The binder, a nanobody, covers a surface where a strand near the N-terminus meets two helices. That surface belongs to a bacterial type II toxin-antitoxin system toxin of the RelE/ParE family.

Target: MNHHILFTPQALEDLAQLDTPVAKRIIEKIQWLAEHLDQIQPETLTGAFANLYKLRVGHWRILYTIDAAQSQLTIHVIAHRRNVYKT

Starting nanobody: QVQLQESGGGLVQAGGSLRLSCAASGSISGFLQMTWYRQAPGKQREWVATMDSYGGLQYASSVEGRFTLSRDNAKNTVYLQMNSLKPEDTAVYYCNLLDKRGFYWGQGTQVTVSS

The two are predicted to dock like this:
Amino acid sequence: MNHHILFTPQALEDLAQLDTPVAKRIIEKIQWLAEHLDQIQPETLTGAFANLYKLRVGHWRILYTIDAAQSQLTIHVIAHRRNVYKT
Amino acid sequence: QVQLQESGGGLVQAGGSLRLSCAASGSISGFLQMTWYRQAPGKQREWVATMDSYGGLQYASSVEGRFTLSRDNAKNTVYLQMNSLKPEDTAVYYCNLLDKRGFYWGQGTQVTVSS
Repeated sequence: MNHHILFTPQALEDLAQLDTPVAKRIIEKIQWLAEHLDQIQPETLTGAFANLYKLRVGHWRILYTIDAAQSQLTIHVIAHRRNVYKT
Repeated sequence: QVQLQESGGGLVQAGGSLRLSCAASGSISGFLQMTWYRQAPGKQREWVATMDSYGGLQYASSVEGRFTLSRDNAKNTVYLQMNSLKPEDTAVYYCNLLDKRGFYWGQGTQVTVSS
């Protein structure tokens, strides 16, 4: 695993509220992301959130940041897609 | 499969201390985070403190300076040292393990702080 994954307290609470199969799929995709981050172009959010990236897992969106100097992937929010659109 | 067992809860007077343990019964190789939550009767579960796999520690503002996380790698155990306890700390305390396989919960240990 090339990047250290950190879940914020908010992201941990978001994950804890999901059904187990959904949470498992999201965790697996986040791990895939951390292992393949240098091979993809992360999708940014529009506007004022330019440093915040989005990962799509079914109907769910995972908002994250990357600290390349520390090789760290920080998961900030896990939300249904309708709750993350701002534009 | 990982099973988590909390222990160390009990009744203590305000100002007192308790040490909670969260012991994993299976391998925790590759865990991402181990977290303490608490839930008082009739309230939502509250995040308390988190240890990541690199030894980073985070605390809720309500407990910072009073609670301390530590681990014993040989025993696959994380500890929560709770000092200067207040009646507001009364809750069932739950340990949670996040790893690549999922999100695992212990059954909880009761902490009761009397005034």

Numbering is sequential along each chain, without an antibody scheme. The target's strand carries His4 to Phe7, one helix carries Pro9, Leu12, Glu13, Leu15 and Ala16, and the other Lys24, Ile27 and Gln31. All structures and binding outcomes here are computational estimates, and none has been measured.

Every mutation is in the nanobody, and each mutant is built on and compared with the reference, the best design so far.

## Mutant 1: Tyr54Leu, Gln58Lys

With Tyr54Leu and Gln58Lys in CDR2, predicted binding is unchanged. Leucine rests against target His4 as tyrosine did, so the aromatic ring seems dispensable. Lys58 loses glutamine's slight contact with target Leu6 and Pro9, while binder Ser53 gains a hydrogen bond to His4. The starting design remains the reference.

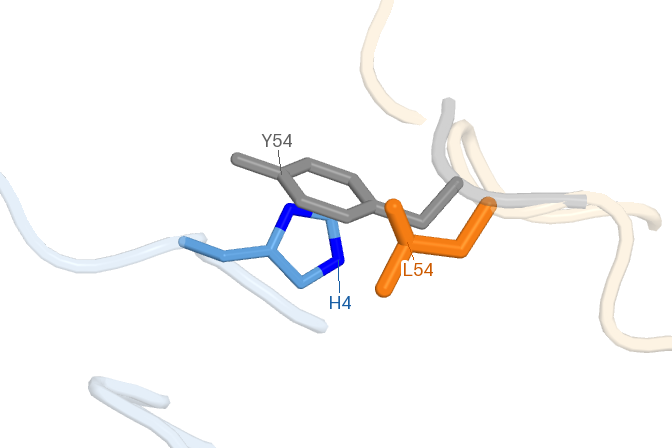
Tyr54Leu beside His4, with the old side chain gray, the new one orange and the target blue. These views use one predicted model apiece and draw its polar contacts as dashes; the discussion ignores those that don't recur across predictions.

## Mutant 2: Lys100Gly, Phe103Leu

Lys100Gly and Phe103Leu, both in CDR3, increase predicted affinity. Phe103 lay against target Leu15 and Ala16; the leucine meets Leu12 and Ala16, and may fit this nonpolar helix face more easily. Position 100 only grazes the other helix, before and after. The pair becomes the reference.

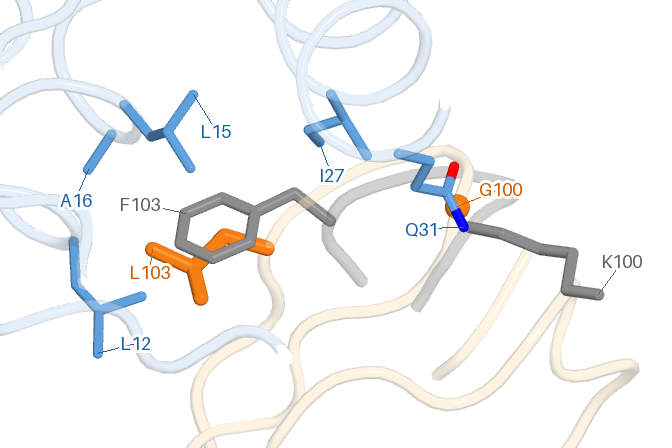
Phe103Leu and Lys100Gly with target Leu12, Leu15, Ala16, Ile27 and Gln31.

## Mutant 3: Gln33Glu, Tyr54Ile

Combining Gln33Glu in CDR1 with Tyr54Ile sharply reduces predicted binding. No reliable complex emerges, and both are dropped. Gln33 lay against target Phe7 and hydrogen-bonded to its backbone. Glutamate cannot donate such a bond and would bring charge to a nonpolar site, making it the likelier culprit, though Ile54, facing His4, may contribute.

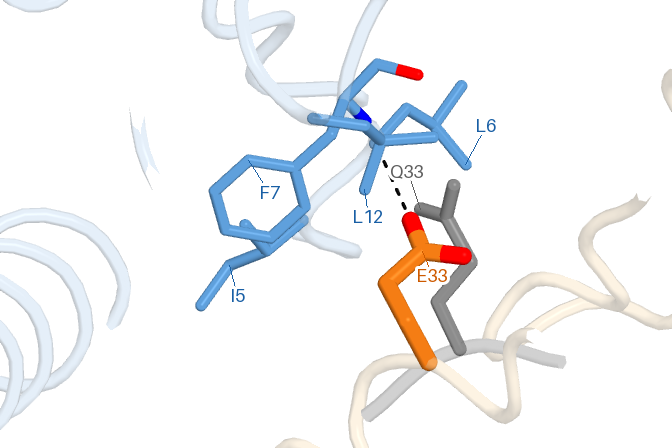
Gln33Glu near target Ile5, Leu6, Phe7 and Leu12.

## Mutant 4: Gln33Leu, Gly100Tyr

Gln33Leu with Gly100Tyr is predicted to be deleterious. Leucine keeps the Phe7 contact but cannot form the hydrogen bond, and Tyr100 merely brushes target Lys24. The binder shifts: its framework gains contacts with target Leu12 and Ala16, while Leu98 loses Leu15 and Leu103 loses Ala16. The glutamine may help position the nanobody, and the reference stands.

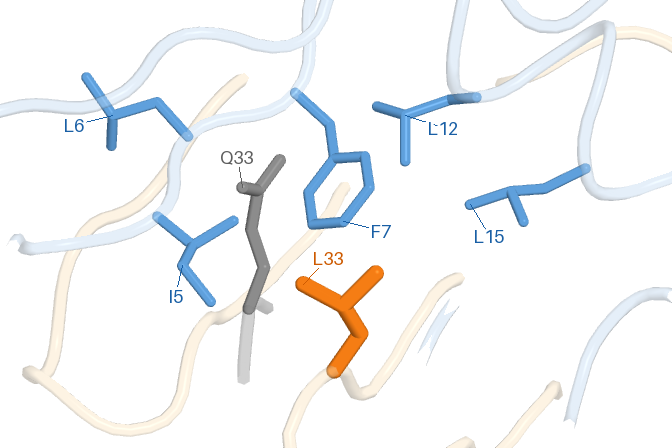
Gln33Leu with target Ile5, Leu6, Phe7, Leu12 and Leu15.

## Mutant 5: Leu98Gln, Leu103Phe

Predicted affinity decreases with Leu98Gln and Leu103Phe in CDR3. Leu98 nestled among target Phe7, Leu15 and Ile27, a hydrophobic cluster that polar glutamine only skims. The binder repositions, Phe103 moves over to target Thr20, Ala23, Lys24 and Ile27, and Gln33 loses its hydrogen bond. Both leucines stay.

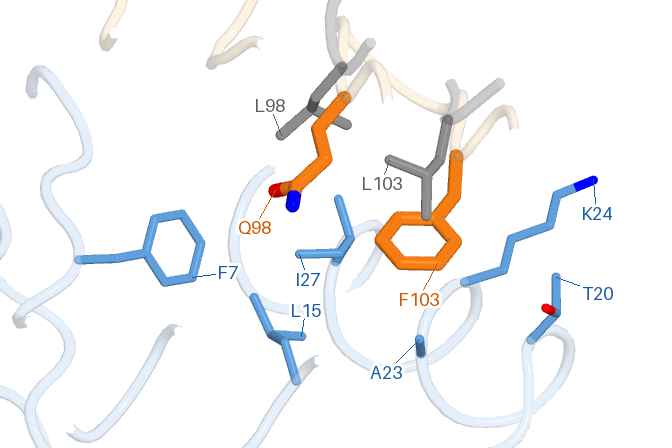
Leu98Gln and Leu103Phe, with the old binder laid onto the new pose, near target Phe7, Leu15, Lys24 and Ile27.

## Mutant 6: Leu98Arg, Leu103Gln

Leu98Arg together with Leu103Gln greatly reduces predicted binding, leaving no dependable model of the complex. The leucines covered target Phe7, Leu12, Leu15, Ala16 and Ile27. Burying a charge and an amide against that greasy surface is probably too costly, and neither is kept.

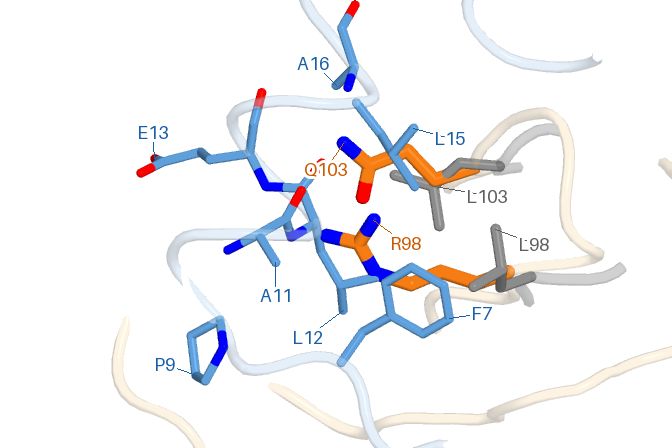
Leu98Arg and Leu103Gln laid onto the reference pose, near target Phe7, Leu12, Leu15 and Ala16.

## Mutant 7: Asp52Ile, Leu103Arg

Asp52Ile in CDR2, paired with Leu103Arg, is predicted to be strongly deleterious. The nanobody cannot be placed reliably, so the reference holds. Arginine looks ill suited to the nonpolar Leu12 and Ala16 of the target. Asp52 only grazed target His4 and Ile5, and its share of the loss is unknown.

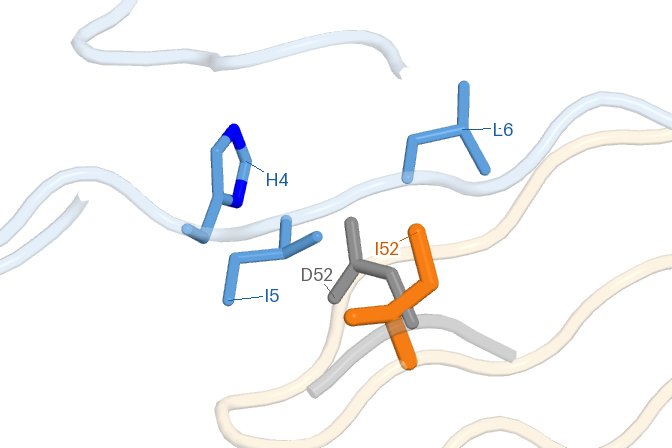
Asp52Ile laid onto the reference pose beside target His4, Ile5 and Leu6.

## Mutant 8: Asp52Lys, Ser53Asp

With Asp52Lys and Ser53Asp, predicted affinity falls steeply. No trustworthy binding mode is found, and the pair is discarded. Both original residues had only marginal contact with target His4 and Ile5, which does not explain the loss. Rearranging the charges may disturb CDR2 itself.

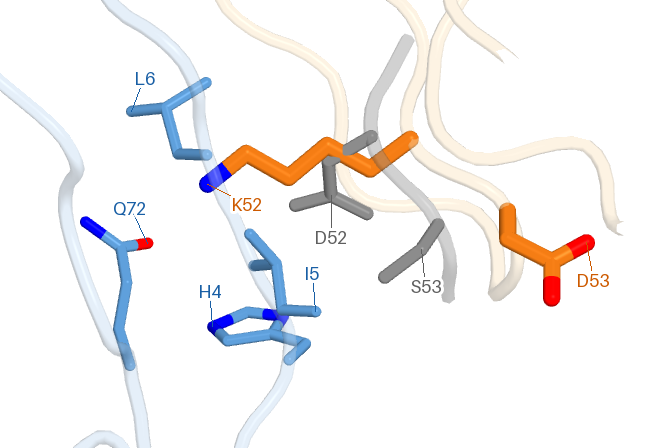
Asp52Lys and Ser53Asp laid onto the reference pose near target His4, Ile5, Leu6 and Gln72.

## Mutant 9: Asp52Ser, Asp99Tyr

Asp52Ser and the CDR3 mutation Asp99Tyr also reduce predicted binding severely. The complex is again uncertain, and both aspartates stay. Asp99 only brushed target Ile27, so contacts offer little explanation. Every mutant lacking Asp52 fares badly, hinting at a structural role, but each carries a second mutation.

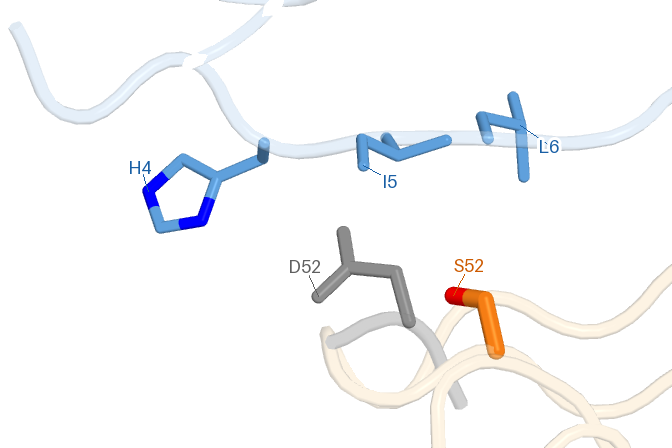
Asp52Ser beside target His4, Ile5 and Leu6.

## Mutant 10: Gly102Ile

Gly102Ile, alone in CDR3, causes a large decrease in predicted affinity. Glycine made only glancing contact with target Ile27, yet isoleucine yields no credible complex. The loop may need glycine's backbone freedom or lack room for a branched side chain. Glycine is retained.

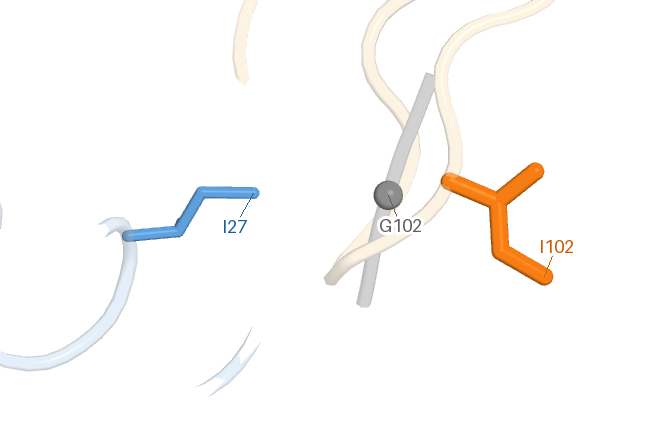
Gly102Ile next to target Ile27.

## Mutant 11: Leu32Ile, Arg101Asn

With Leu32Ile in CDR1 and Arg101Asn in CDR3, predicted binding is improved. Leucine contacted target Gln31, whereas isoleucine also reaches the hydrophobic Ile5 and Phe7. Arg101 hovered near the like-charged target Lys24, and neutral asparagine now hydrogen-bonds to it. Either gain could matter, and this is the new reference.

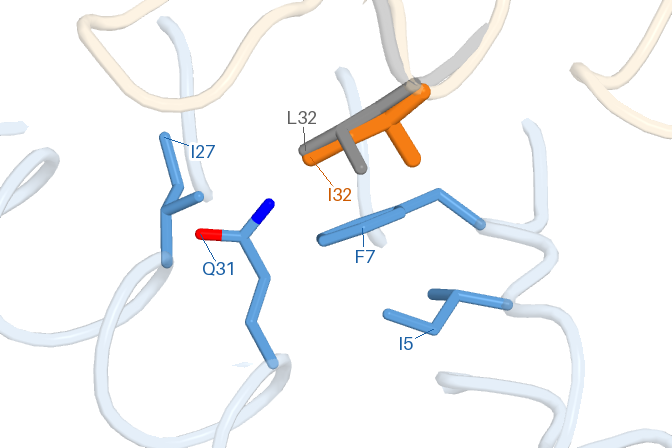
Leu32Ile among target Ile5, Phe7, Ile27 and Gln31.

## Mutant 12: Gln58Ala

Gln58Ala is predicted to be neutral. Alanine gives up only a faint contact with target Leu6, suggesting that this CDR2 side chain contributes little. The reference keeps glutamine.

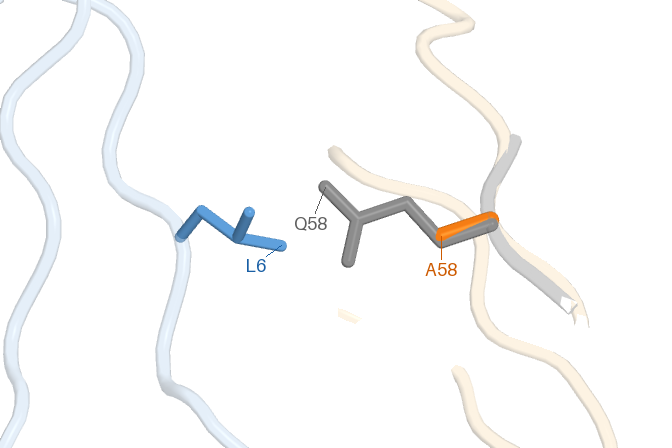
Gln58Ala near target Leu6.

## Mutant 13: Ile32Asn, Asn96Ser

Ile32Asn with Asn96Ser, at the base of CDR3, reduces predicted binding. Polar Asn32 lets go of target Ile5, Phe7 and Gln31. Binder Phe31 takes over those contacts, apparently without making up the loss. Ser96 gives up just a light touch on target Leu12, so position 32 is the more plausible cause. Neither is adopted.

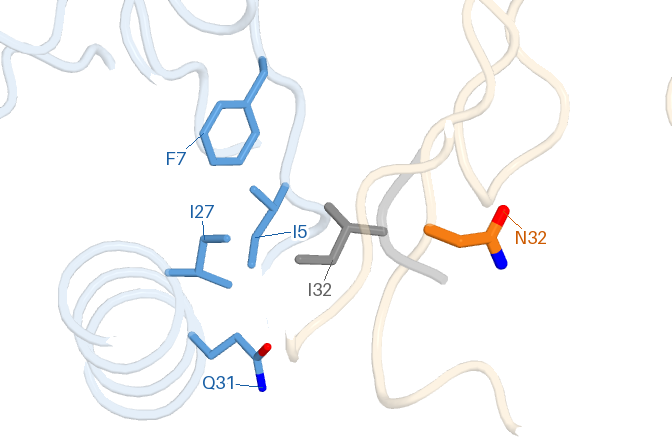
Ile32Asn with target Ile5, Phe7, Ile27 and Gln31.

## Mutant 14: Tyr54Leu, Gly100Lys

Tyr54Leu and Gly100Lys leave predicted affinity about the same, and the reference stays. Leu54 again preserves the contact with target His4, and lysine skims Lys24, Ile27 and Gln31 as glycine did. This suggests, indirectly, that mutant 2 owed more to Leu103 than to Gly100.

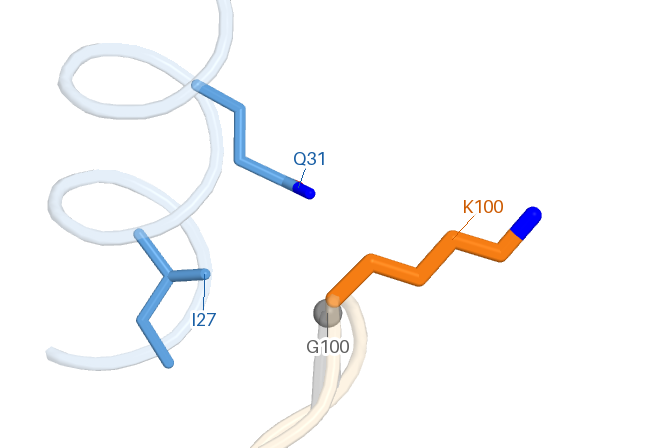
Gly100Lys near target Ile27 and Gln31.

## Mutant 15: Leu98Ile, Leu103Gly

For Leu98Ile with Leu103Gly, predicted binding is reduced. Ile98 holds target Phe7 and Leu15 but trades Ile27 for Leu12. Glycine has no side chain to cover Leu15 and Ala16, which Leu103 contacts in this reference, and Asn101 loses its bond to Lys24. New contacts from binder Tyr37 and Asn96 do not appear to compensate, so both leucines remain.

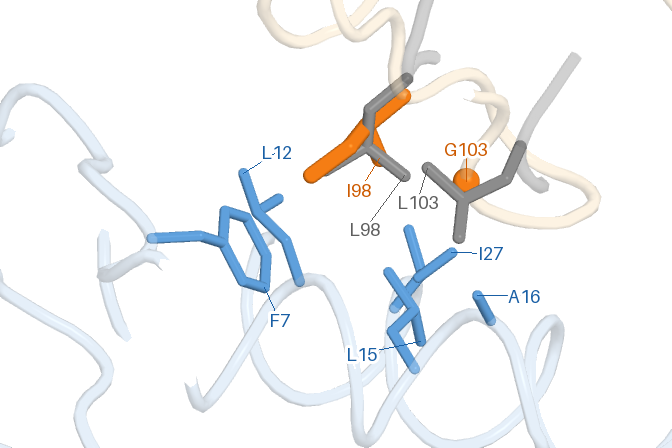
Leu98Ile and Leu103Gly with target Phe7, Leu12, Leu15, Ala16 and Ile27.

## Mutant 16: Tyr54Thr, Leu57Thr

The CDR2 pair Tyr54Thr and Leu57Thr is predicted to be beneficial. Threonine still sits against target His4, and position 57 has no lasting target contact either way, so contacts do not explain the gain. Smaller, polar side chains may suit this edge of the interface. Both enter the reference.

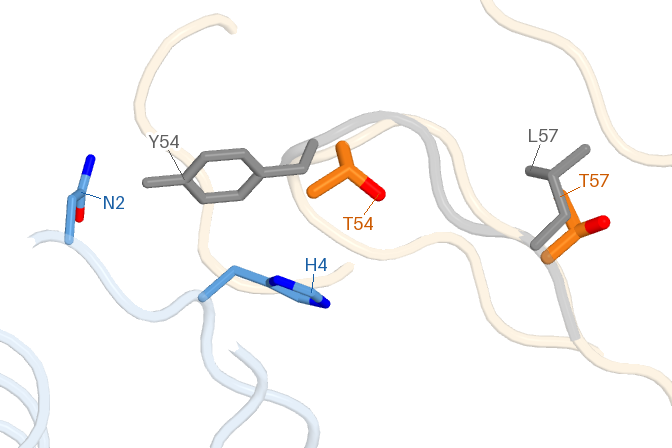
Tyr54Thr and Leu57Thr near target Asn2 and His4.

## Mutant 17: Leu98Ile, Gly102Asp

Leu98Ile and Gly102Asp lower predicted affinity. Asp102 forms a salt bridge with target Lys24, but Asn101 loses its hydrogen bond there and Ile98 misses Leu15. Binder Ile32 and Thr54 lose Gln31 and His4, while the framework gains contacts with Leu12 and Ala16. The salt bridge seemingly cannot pay for this rearrangement, and the pair is set aside.

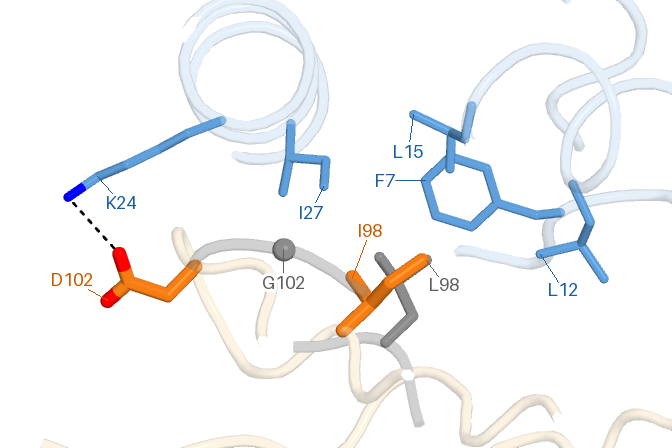
Leu98Ile and Gly102Asp with target Phe7, Leu12, Leu15, Lys24 and Ile27.

## Mutant 18: Asn96Pro

With Asn96Pro alone, predicted binding is improved. Contacts do not account for it: proline loses asparagine's slight contact with target Leu12, Ile32 loses Gln31, and Leu103 loses Leu15. Proline may instead stiffen the base of CDR3 in a favorable shape. It is carried forward.

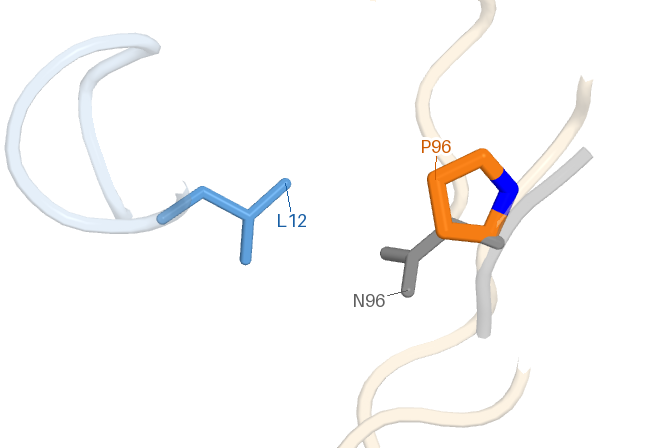
Asn96Pro near target Leu12.

## The resulting design

Mutant 18 is the best overall, with a confidently modelled interface and far better predicted binding than the start. It carries Leu32Ile, Tyr54Thr, Leu57Thr, Asn96Pro, Lys100Gly, Arg101Asn and Phe103Leu.

Final nanobody: QVQLQESGGGLVQAGGSLRLSCAASGSISGFIQMTWYRQAPGKQREWVATMDSTGGTQYASSVEGRFTLSRDNAKNTVYLQMNSLKPEDTAVYYCPLLDGNGLYWGQGTQVTVSS

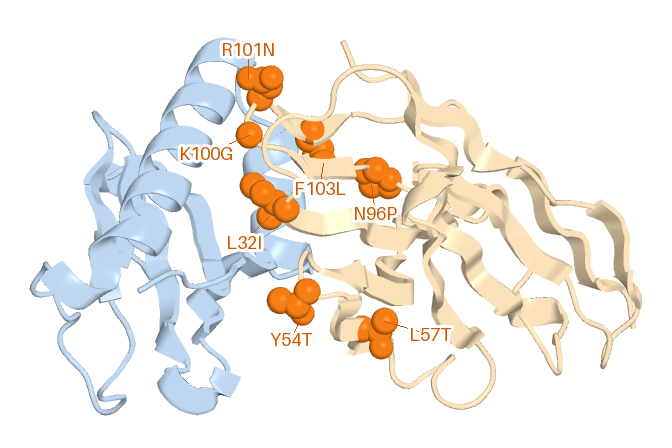
The final complex, with the target pale blue, the nanobody pale orange and the mutated side chains as orange spheres.

The predictions favor aliphatic side chains over the target's hydrophobic center: Leu98 against Phe7, Leu15 and Ile27, Leu103 against Leu12 and Ala16, and Ile32 against Ile5 and Phe7. Neutral amides supply hydrogen bonds, from binder Gln33 to the Phe7 backbone and from Asn101 to Lys24. The framework, never mutated here, also holds the target, with Arg45 salt-bridged to Glu13, Trp47 on Pro9 and Tyr37 along the same helix.

Around this core, the models favor proline at binder position 96, glycine at 102 and the threonine pair at 54 and 57, while 58 and 100 allow some variation. They argue against polar or charged residues at 32, 98 and 103, against giving up Gln33 and, less certainly, against replacing Asp52. Most of this evidence comes from paired mutations, so individual contributions remain largely inferred.